Q: How does a binder meet a surface where acidic and basic side chains lie close together, interspersed with exposed backbone and small nonpolar patches? That is the problem posed by this site on a DUF5615 domain-containing protein from Acidobacteriota.

The target sequence is: MRVFLDACIDPRVSEAFSDHEVRTAVELGWQRLKDNALVALLQDQFDVLVTADQGFEHQQNLKTLRFGLLILHVQRNKVEFYRPLFGQMQAAVAQVKPGEVIHIYGTSGAPGIMRRA

The starting minibinder, 94 residues long, is: PSEADRFLERAREVAIEVGDNFMGGISKEDLREVMKEGLGDEFPDEMIDMLVKMLIKKSEEHYGPSPKVKLPTRLVYIALDELREKVEEYLRRQ

Backbone model:
Amino acid sequence: MRVFLDACIDPRVSEAFSDHEVRTAVELGWQRLKDNALVALLQDQFDVLVTADQGFEHQQNLKTLRFGLLILHVQRNKVEFYRPLFGQMQAAVAQVKPGEVIHIYGTSGAPGIMRRA
Amino acid sequence: PSEADRFLERAREVAIEVGDNFMGGISKEDLREVMKEGLGDEFPDEMIDMLVKMLIKKSEEHYGPSPKVKLPTRLVYIALDELREKVEEYLRRQ
Repeated sequence: MRVFLDACIDPRVSEAFSDHEVRTAVELGWQRLKDNALVALLQDQFDVLVTADQGFEHQQNLKTLRFGLLILHVQRNKVEFYRPLFGQMQAAVAQVKPGEVIHIYGTSGAPGIMRRA
Repeated sequence: PSEADRFLERAREVAIEVGDNFMGGISKEDLREVMKEGLGDEFPDEMIDMLVKMLIKKSEEHYGPSPKVKLPTRLVYIALDELREKVEEYLRRQ
């Protein structure tokens, strides 16, 4: 799968997706894009958006998306807060469908919690 | 690099660190204190106040009014791009 990591995600999270093509917002120079412009670029270039910004789910018409959305909920943007979730992130990327949202929650719910929207 | 460029680069570094450390949000008062602590030795309070107001504005536009400010990285970039013209105008009057 083609996986896009939003700028708000520690780029070392790419370690979870070694079996996939992973690109970051900073690497592509997309860190300054507003949400609508980012979504337009993602539609044909990526299969999954990985972000910590819950605003995407509420501001977008999910039915129009040609990619899946993975929203990560952690307390701090450091790789050690994501590493316990790597297994869940790998499973979510493998199953998420276009227009589908999967939430993964960290610390308050050990074990991590996966929710579909 | 202009003084505006220097301020916006430092502002970006501090604001991104705040967003990274407070992914669930930070109070407006705490945001003001942290930004002044990070930038106050280098830049006048007026410029820091302009920055804080812009960050709050963009957060509330994105998430709705809230006692907590959330600063995901792209929102910081967007806020600072909008702030640049105001910073340049302030510096011209100095």

A: It has to place charges, hydrogen bonds and nonpolar groups where each finds a partner. All structures and outcomes here come from computer prediction rather than measurement. Each variant is built on, and compared with, the best design so far, called the reference.

Q: What happens with leucine in place of the binder's Phe22 and lysine in place of its Arg74?

A: Phe22, in a loop, has no lasting hold on the target. Arg74, in helix 4, forms salt bridges with target Asp6 and Asp35, hydrogen-bonds to the Leu33 backbone, and lies against Gln31, Leu38 and Phe56. The variant ranks far worse, with no reliable binding position. Lysine keeps the charge but may lack the reach of arginine's branched tip, although either substitution could be responsible.

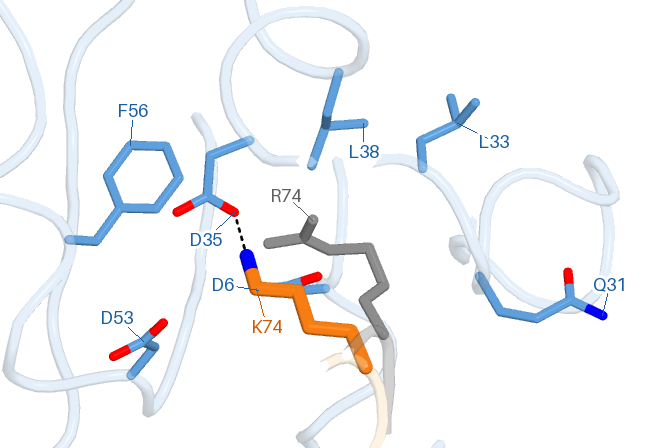
Lysine (orange) replaces binder Arg74 (gray) near target Asp6, Leu33 and Asp35 (blue). Only one of the repeated predictions is pictured each time, with dashes for its possible hydrogen bonds; some don't hold up in repeat predictions, and the text doesn't count them.

Q: And lysine in place of binder Met23, with phenylalanine in place of Tyr77?

A: Met23 rests along the target loop formed by Val74, Gln75, Arg76 and Asn77, while binder Tyr77, in helix 4, leans on target Gln31 and Arg32. The pair is predicted to destabilize the complex greatly, leaving its arrangement uncertain. A positive charge near target Arg76 may be unwelcome, or the tyrosine hydroxyl may be missed.

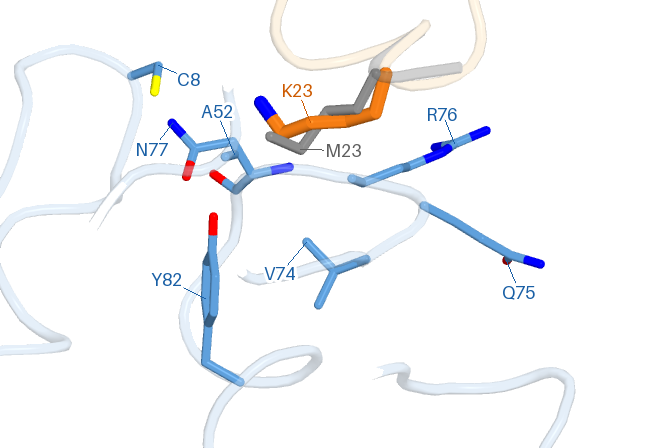
Lysine replaces binder Met23 near target Val74 through Asn77, with the variant overlaid on the earlier pose.

Q: What about tyrosine in place of binder Phe22 and serine in place of Tyr77, the ring against target Gln31 and Arg32?

A: This ranks far worse, and the binder cannot be placed with confidence. Serine offers much less surface than the ring, but the substitution at 22 could also disturb the binder's loop.

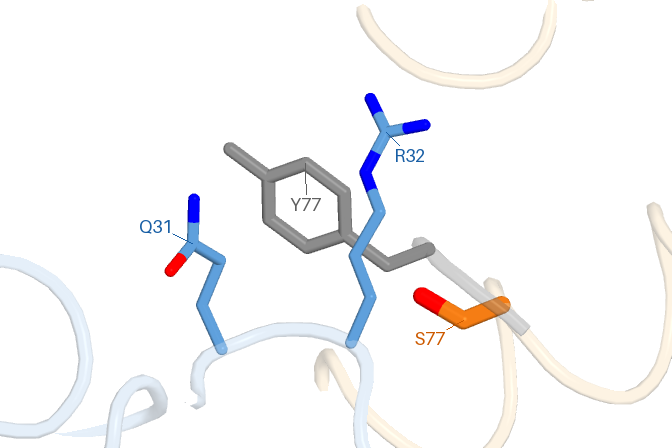
Serine replaces binder Tyr77 beside target Gln31 and Arg32.

Q: Suppose leucine goes in place of both binder Met23, on the target's Val74 loop, and binder Tyr77, by target Arg32?

A: A large destabilization is predicted, with no dependable docking. Nonpolar character alone seems insufficient at one or both positions, perhaps because branched leucine mimics neither a flexible methionine nor a flat ring.

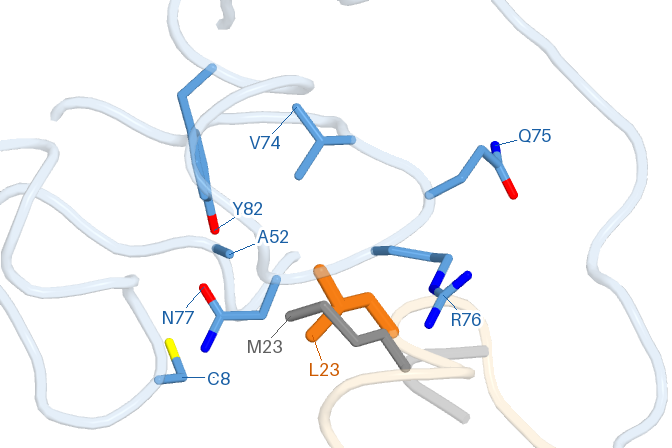
Leucine replaces binder Met23 near target Val74 through Asn77.

Q: How does the binder fare with leucine in place of Asp20 and aspartate in place of Tyr77?

A: Asp20, in helix 1, touches target Asn77 and hydrogen-bonds to it, including backbone to backbone. Binder Tyr77 covers target Gln31 and Arg32. The variant ranks far worse and finds no trustworthy fit. Leucine's side chain cannot hydrogen-bond, and aspartate gives up the ring's surface, so either may contribute.

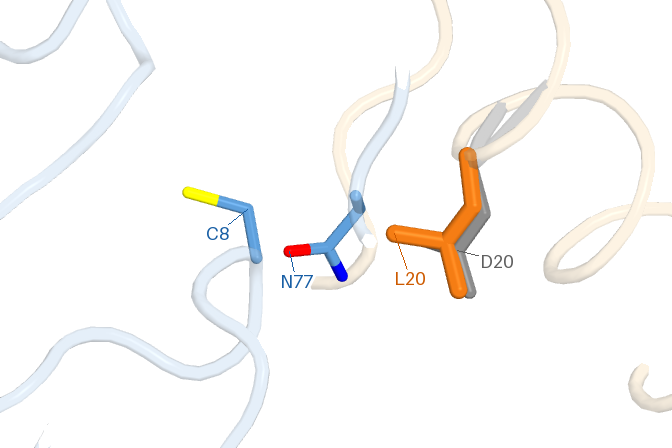
Leucine replaces binder Asp20 near target Cys8 and Asn77, with the variant overlaid on the earlier pose.

Q: What of arginine in place of binder Asn21, with lysine in place of Arg74?

A: Asn21 only grazes target Gln75 and Arg76, whereas binder Arg74 bridges target Asp6 and Asp35. The predicted complex is strongly destabilized and its geometry unresolved. Lysine at 74 has now fared badly with different partners, which casts suspicion on it, though arginine at 21 might also repel target Arg76.

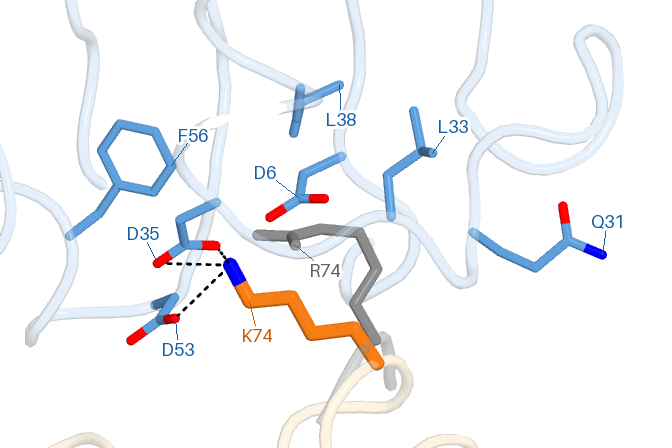
Lysine replaces binder Arg74 near target Asp6, Asp35 and Asp53.

Q: And isoleucine in place of binder Leu51, a helix 3 residue with no regular contact with the target?

A: It ranks better and becomes the reference. Isoleucine also stays clear of the target, and binder Arg12 now approaches the like-charged target Arg32. These contacts do not explain the gain, which might arise within the binder's fold.

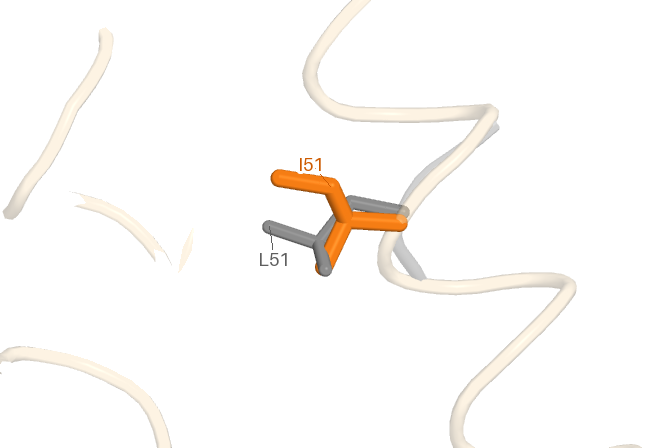
Isoleucine replaces binder Leu51, with no target residue near enough to be drawn.

Q: What does leucine do in place of binder Ile78, which sits in helix 4 against target Lys34?

A: It is predicted to destabilize the complex, so isoleucine stays. Leucine still touches Lys34, leaving the loss without an obvious cause. Its different branching may fit the lysine's nonpolar stem less well.

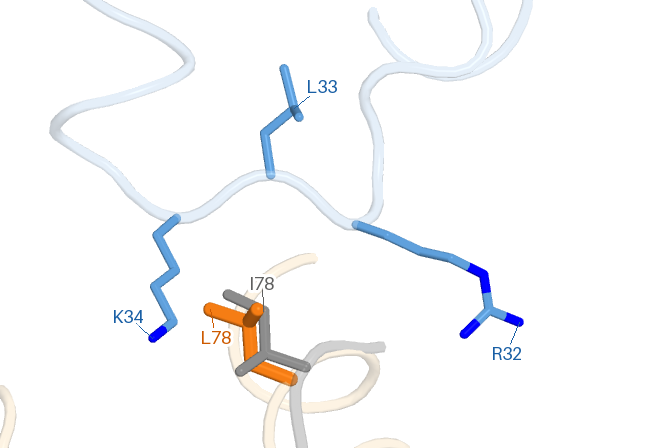
Leucine replaces binder Ile78 beside target Arg32, Leu33 and Lys34.

Q: How about glutamine in place of binder Arg74, the partner of target Asp6 and Asp35, and tryptophan in place of Ile78, the neighbor of target Lys34?

A: Together they rank far worse. Glutamine hydrogen-bonds to target Asp6, but the salt bridges are gone. Tryptophan lies against target Leu33 and Lys34 and hydrogen-bonds to the backbone of Arg32 and Leu33. Those additions may not repay the lost ion pairs, or the bulky ring may carry its own cost.

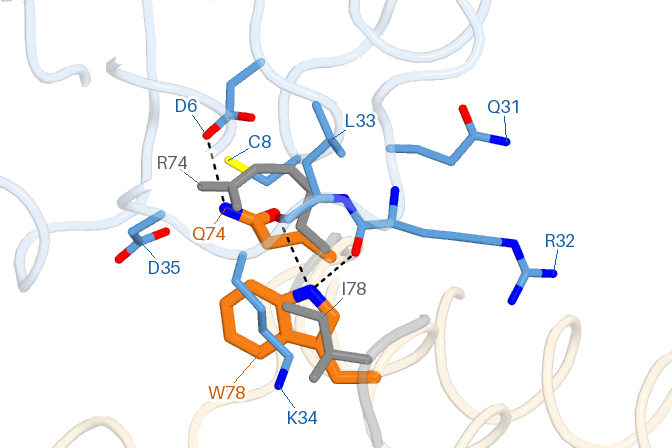
Glutamine and tryptophan replace binder Arg74 and Ile78 near target Asp6, Leu33, Lys34 and Asp35.

Q: What follows from valine in place of binder Met23, along target Val74 through Asn77, and lysine in place of binder Arg74, at the aspartates?

A: The prediction is a severe destabilization, without a credible bound position. Valine may be too short to cover the loop, and lysine remains a suspect, but their effects cannot be separated.

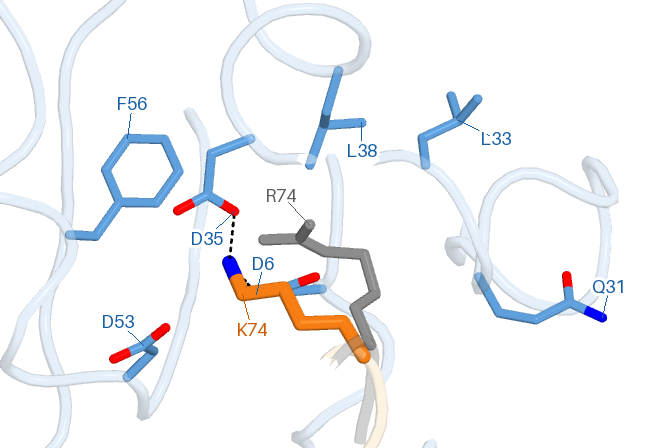
Lysine replaces binder Arg74 near target Asp6, Gln31 and Asp35.

Q: And aspartate in place of binder Gly24, with asparagine in place of Tyr63?

A: Gly24, in a loop, makes no persistent contact. Tyr63, in helix 3, hydrogen-bonds to target Asp53 and rests on Gly55. The variant ranks better, and both substitutions enter the reference. Asp24 brushes target Val74 and Gln75, and Asn63 hydrogen-bonds to the Gly55 backbone. Binder His62 settles against target Asp53 and Gly55 while losing a hydrogen bond to Gln59. A smaller residue at 63 may let the helix sit more snugly, though Asp24 could share the credit.

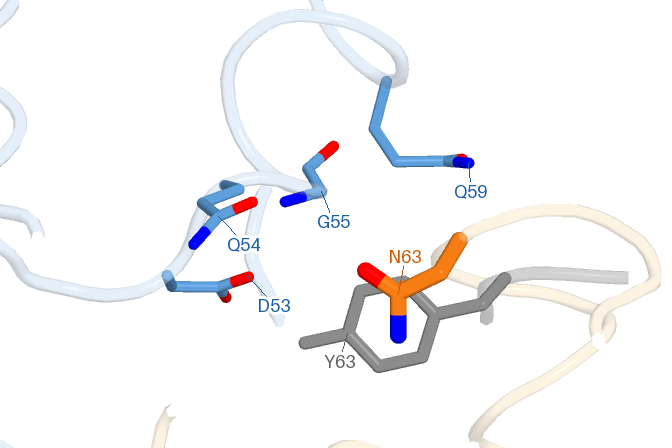
Asparagine replaces binder Tyr63 near target Asp53, Gly55 and Gln59.

Q: What about leucine in place of binder Glu61 and arginine in place of His62?

A: Glu61 just skims target Gln59. His62 hydrogen-bonds to target Asp53, touches it and Gly55, and has a backbone hydrogen bond with Gln59. The pair is predicted to stabilize the complex and is carried forward. Arg62 keeps the packing and backbone bond and forms salt bridges with target Asp35 and Asp53, while Leu61 remains peripheral. A longer, reliably positive side chain plausibly suits this acidic patch, although leucine's share is unknown.

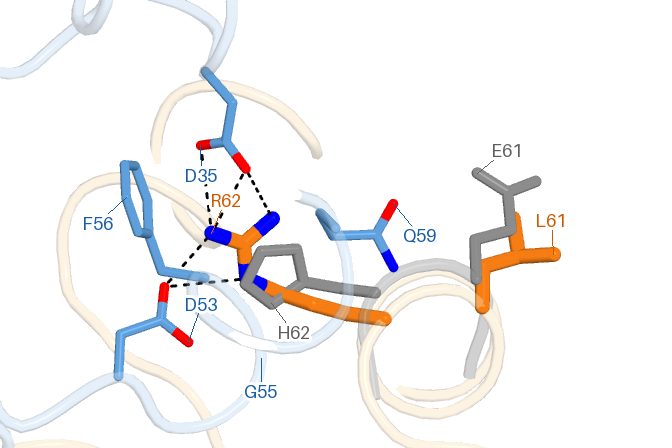
Arginine and leucine replace binder His62 and Glu61 near target Asp35, Asp53 and Gln59.

Q: Suppose valine goes in place of binder Thr73, and glutamate in place of Asp81?

A: Both belong to helix 4. Thr73 nestles against target Ala7 and Cys8 and hydrogen-bonds to the Ala7 backbone, while Asp81 forms a salt bridge with target Arg32. This variant ranks worse. Valine retains the packing without the hydrogen bond, glutamate fails to hold Arg32, and binder Pro72 loses touch with target Cys8. Either lost polar link could account for it: similar shape or charge need not preserve an interaction.

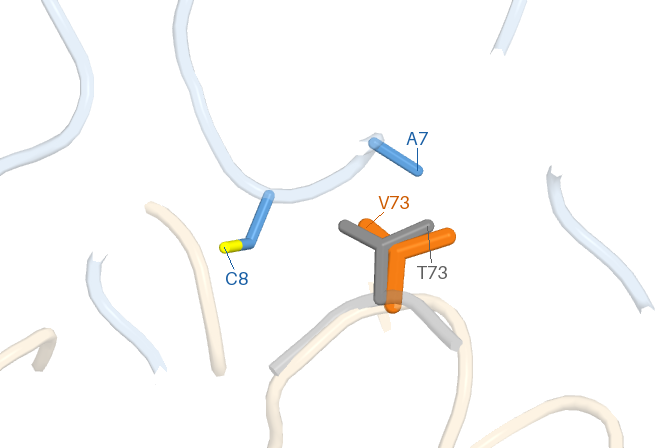
Valine replaces binder Thr73 beside target Ala7 and Cys8.

Q: And valine in place of binder Thr73, by target Ala7, with tyrosine in place of binder Arg74, by target Asp6 and Asp35?

A: That ranks far worse, with no convincing placement. The valine also appeared in the milder loss just described, suggesting that a neutral ring suits the aspartates poorly, though tyrosine is not tested alone.

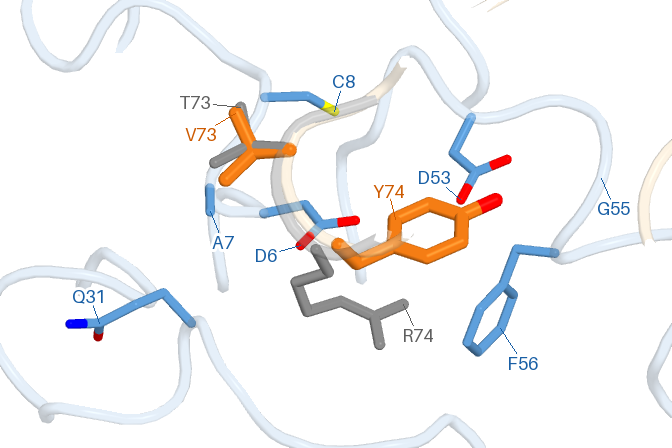
Tyrosine and valine replace binder Arg74 and Thr73 near target Asp6, Ala7 and Cys8, with the variant overlaid on the earlier pose.

Q: What does phenylalanine do in place of binder Arg62, which pairs with target Asp35 and Asp53?

A: By itself it is predicted to destabilize the complex drastically, and the binding position becomes uncertain. Histidine and arginine can both donate hydrogen bonds to a carboxylate, whereas phenylalanine probably covers these charges without satisfying them.

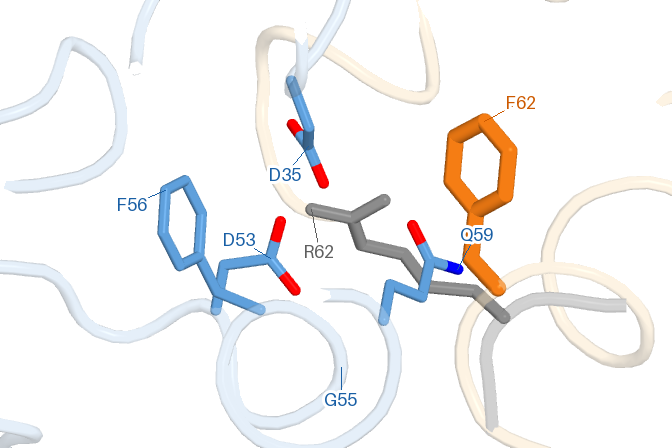
Phenylalanine replaces binder Arg62 near target Asp35, Asp53 and Gly55.

Q: How about phenylalanine in place of binder Arg74, at the aspartates, and histidine in place of binder Tyr77, against target Gln31 and Arg32?

A: The ranking is far worse, and no well-defined complex emerges. Phenylalanine cannot form arginine's salt bridges, a likely cost, and histidine's smaller ring may add another.

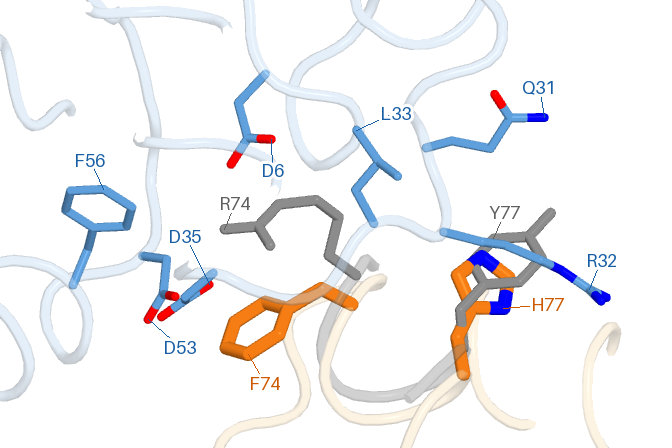
Phenylalanine and histidine replace binder Arg74 and Tyr77 near target Asp6, Gln31, Arg32 and Asp35.

Q: What about serine alone in place of binder Tyr77, which lies on target Gln31 and Arg32?

A: It ranks worse, though less severely than when paired with tyrosine at 22 in the starting design. Serine touches target Arg32 but not Gln31. That arginine loses its salt bridge with binder Asp81, pairing instead with binder Glu9 and touching binder Arg12. The tyrosine may therefore both supply surface and hold the target's arginine in position.

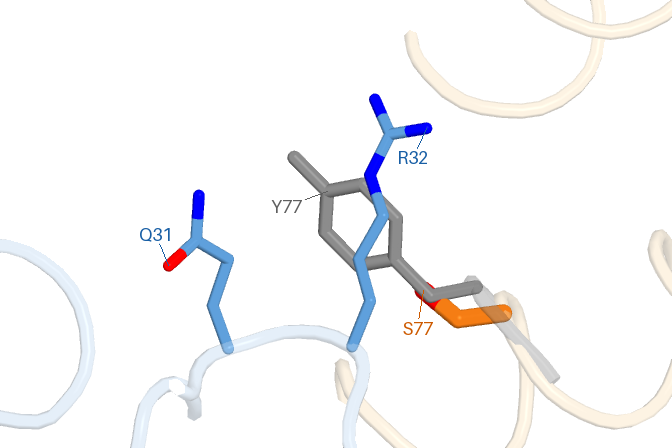
Serine replaces binder Tyr77 next to target Gln31 and Arg32.

Q: And lysine in place of binder Met54, with isoleucine in place of Lys70?

A: Met54, in helix 3, has no stable contact, and Lys70, in a loop, hydrogen-bonds to target Gln54. The variant ranks about the same, and the reference stands. Binder Lys54 stays off the target, Ile70 only grazes target Gln54, and binder Ile78 gains contact with target Leu33. The lost hydrogen bond may be worth little, or other changes may offset it.

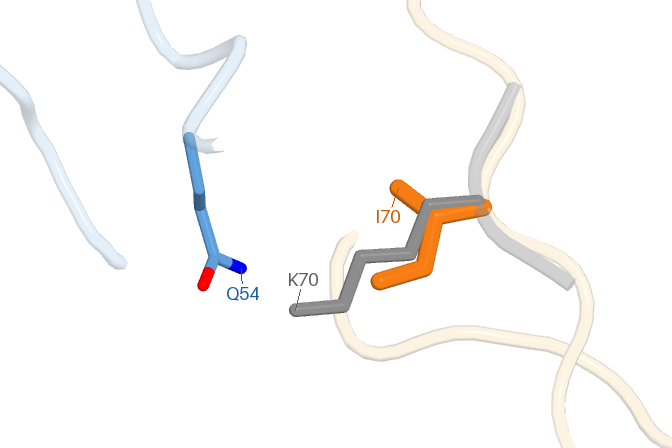
Isoleucine replaces binder Lys70 beside target Gln54.

Q: What happens with arginine in place of binder Asn21 and glutamine in place of Arg74?

A: In this reference, Asn21 hydrogen-bonds to target Arg76, and binder Arg74 still bridges target Asp6 and Asp35. The complex is predicted to be greatly destabilized. Arg21 brings a like charge near target Arg76, while glutamine hydrogen-bonds to target Asp35 and the Leu33 backbone but forms no salt bridge. Repulsion and lost attraction could both contribute.

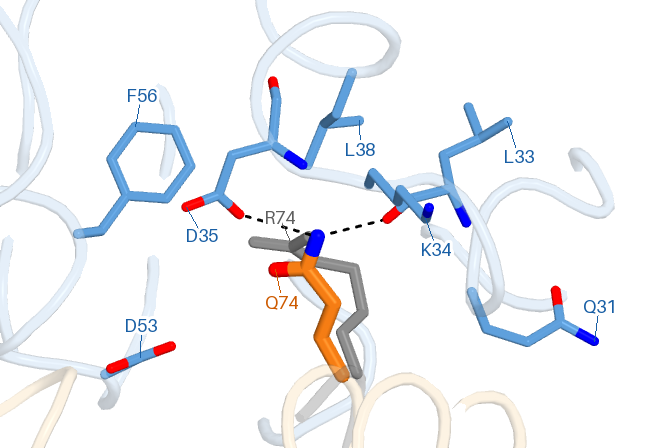
Glutamine replaces binder Arg74 near target Leu33, Asp35 and Leu38.

Q: Which design is best overall?

A: The one with aspartate in place of Gly24, isoleucine in place of Leu51, leucine in place of Glu61, arginine in place of His62 and asparagine in place of Tyr63. It ranks far better than the start, and its interface is predicted with confidence.

Its sequence is: PSEADRFLERAREVAIEVGDNFMDGISKEDLREVMKEGLGDEFPDEMIDMIVKMLIKKSELRNGPSPKVKLPTRLVYIALDELREKVEEYLRRQ

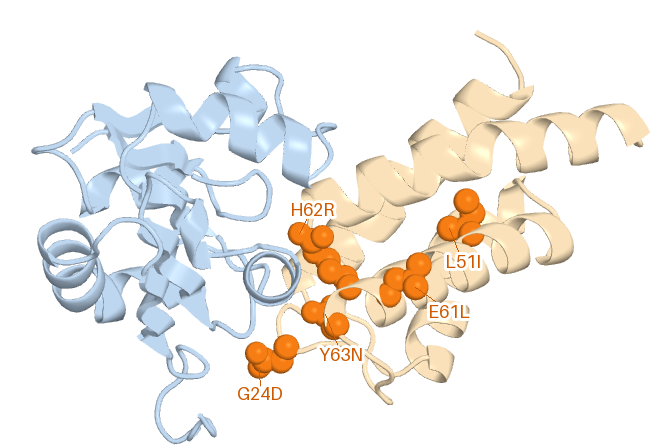
The final complex shows the target in pale blue and the binder in pale orange, with side chains that differ from the start as orange spheres.

Q: What does this target want from a binder?

A: The predictions favor arginines at binder positions 62 and 74, facing the acidic cluster of target Asp6, Asp35 and Asp53. Phenylalanine at 62 is costly by itself. Every variant replacing binder Arg74 ranks far worse, even with lysine, although each carries another substitution.

Along helix 4, they favor tyrosine at 77 against target Gln31 and Arg32, and isoleucine over leucine at 78 against target Lys34. With evidence only from paired substitutions, they also favor threonine at 73 for the target's Ala7 backbone, aspartate at 81 for its Arg32, asparagine at 63 for its Gly55 backbone, and Asp20, Met23 and Asp24 along its Val74 to Asn77 loop. Binder positions 54 and 70 appear more tolerant.

The predictions argue against neutral rings facing the aspartates, against added positive charge near target Arg76, and against assuming that a similar side chain will do the same job.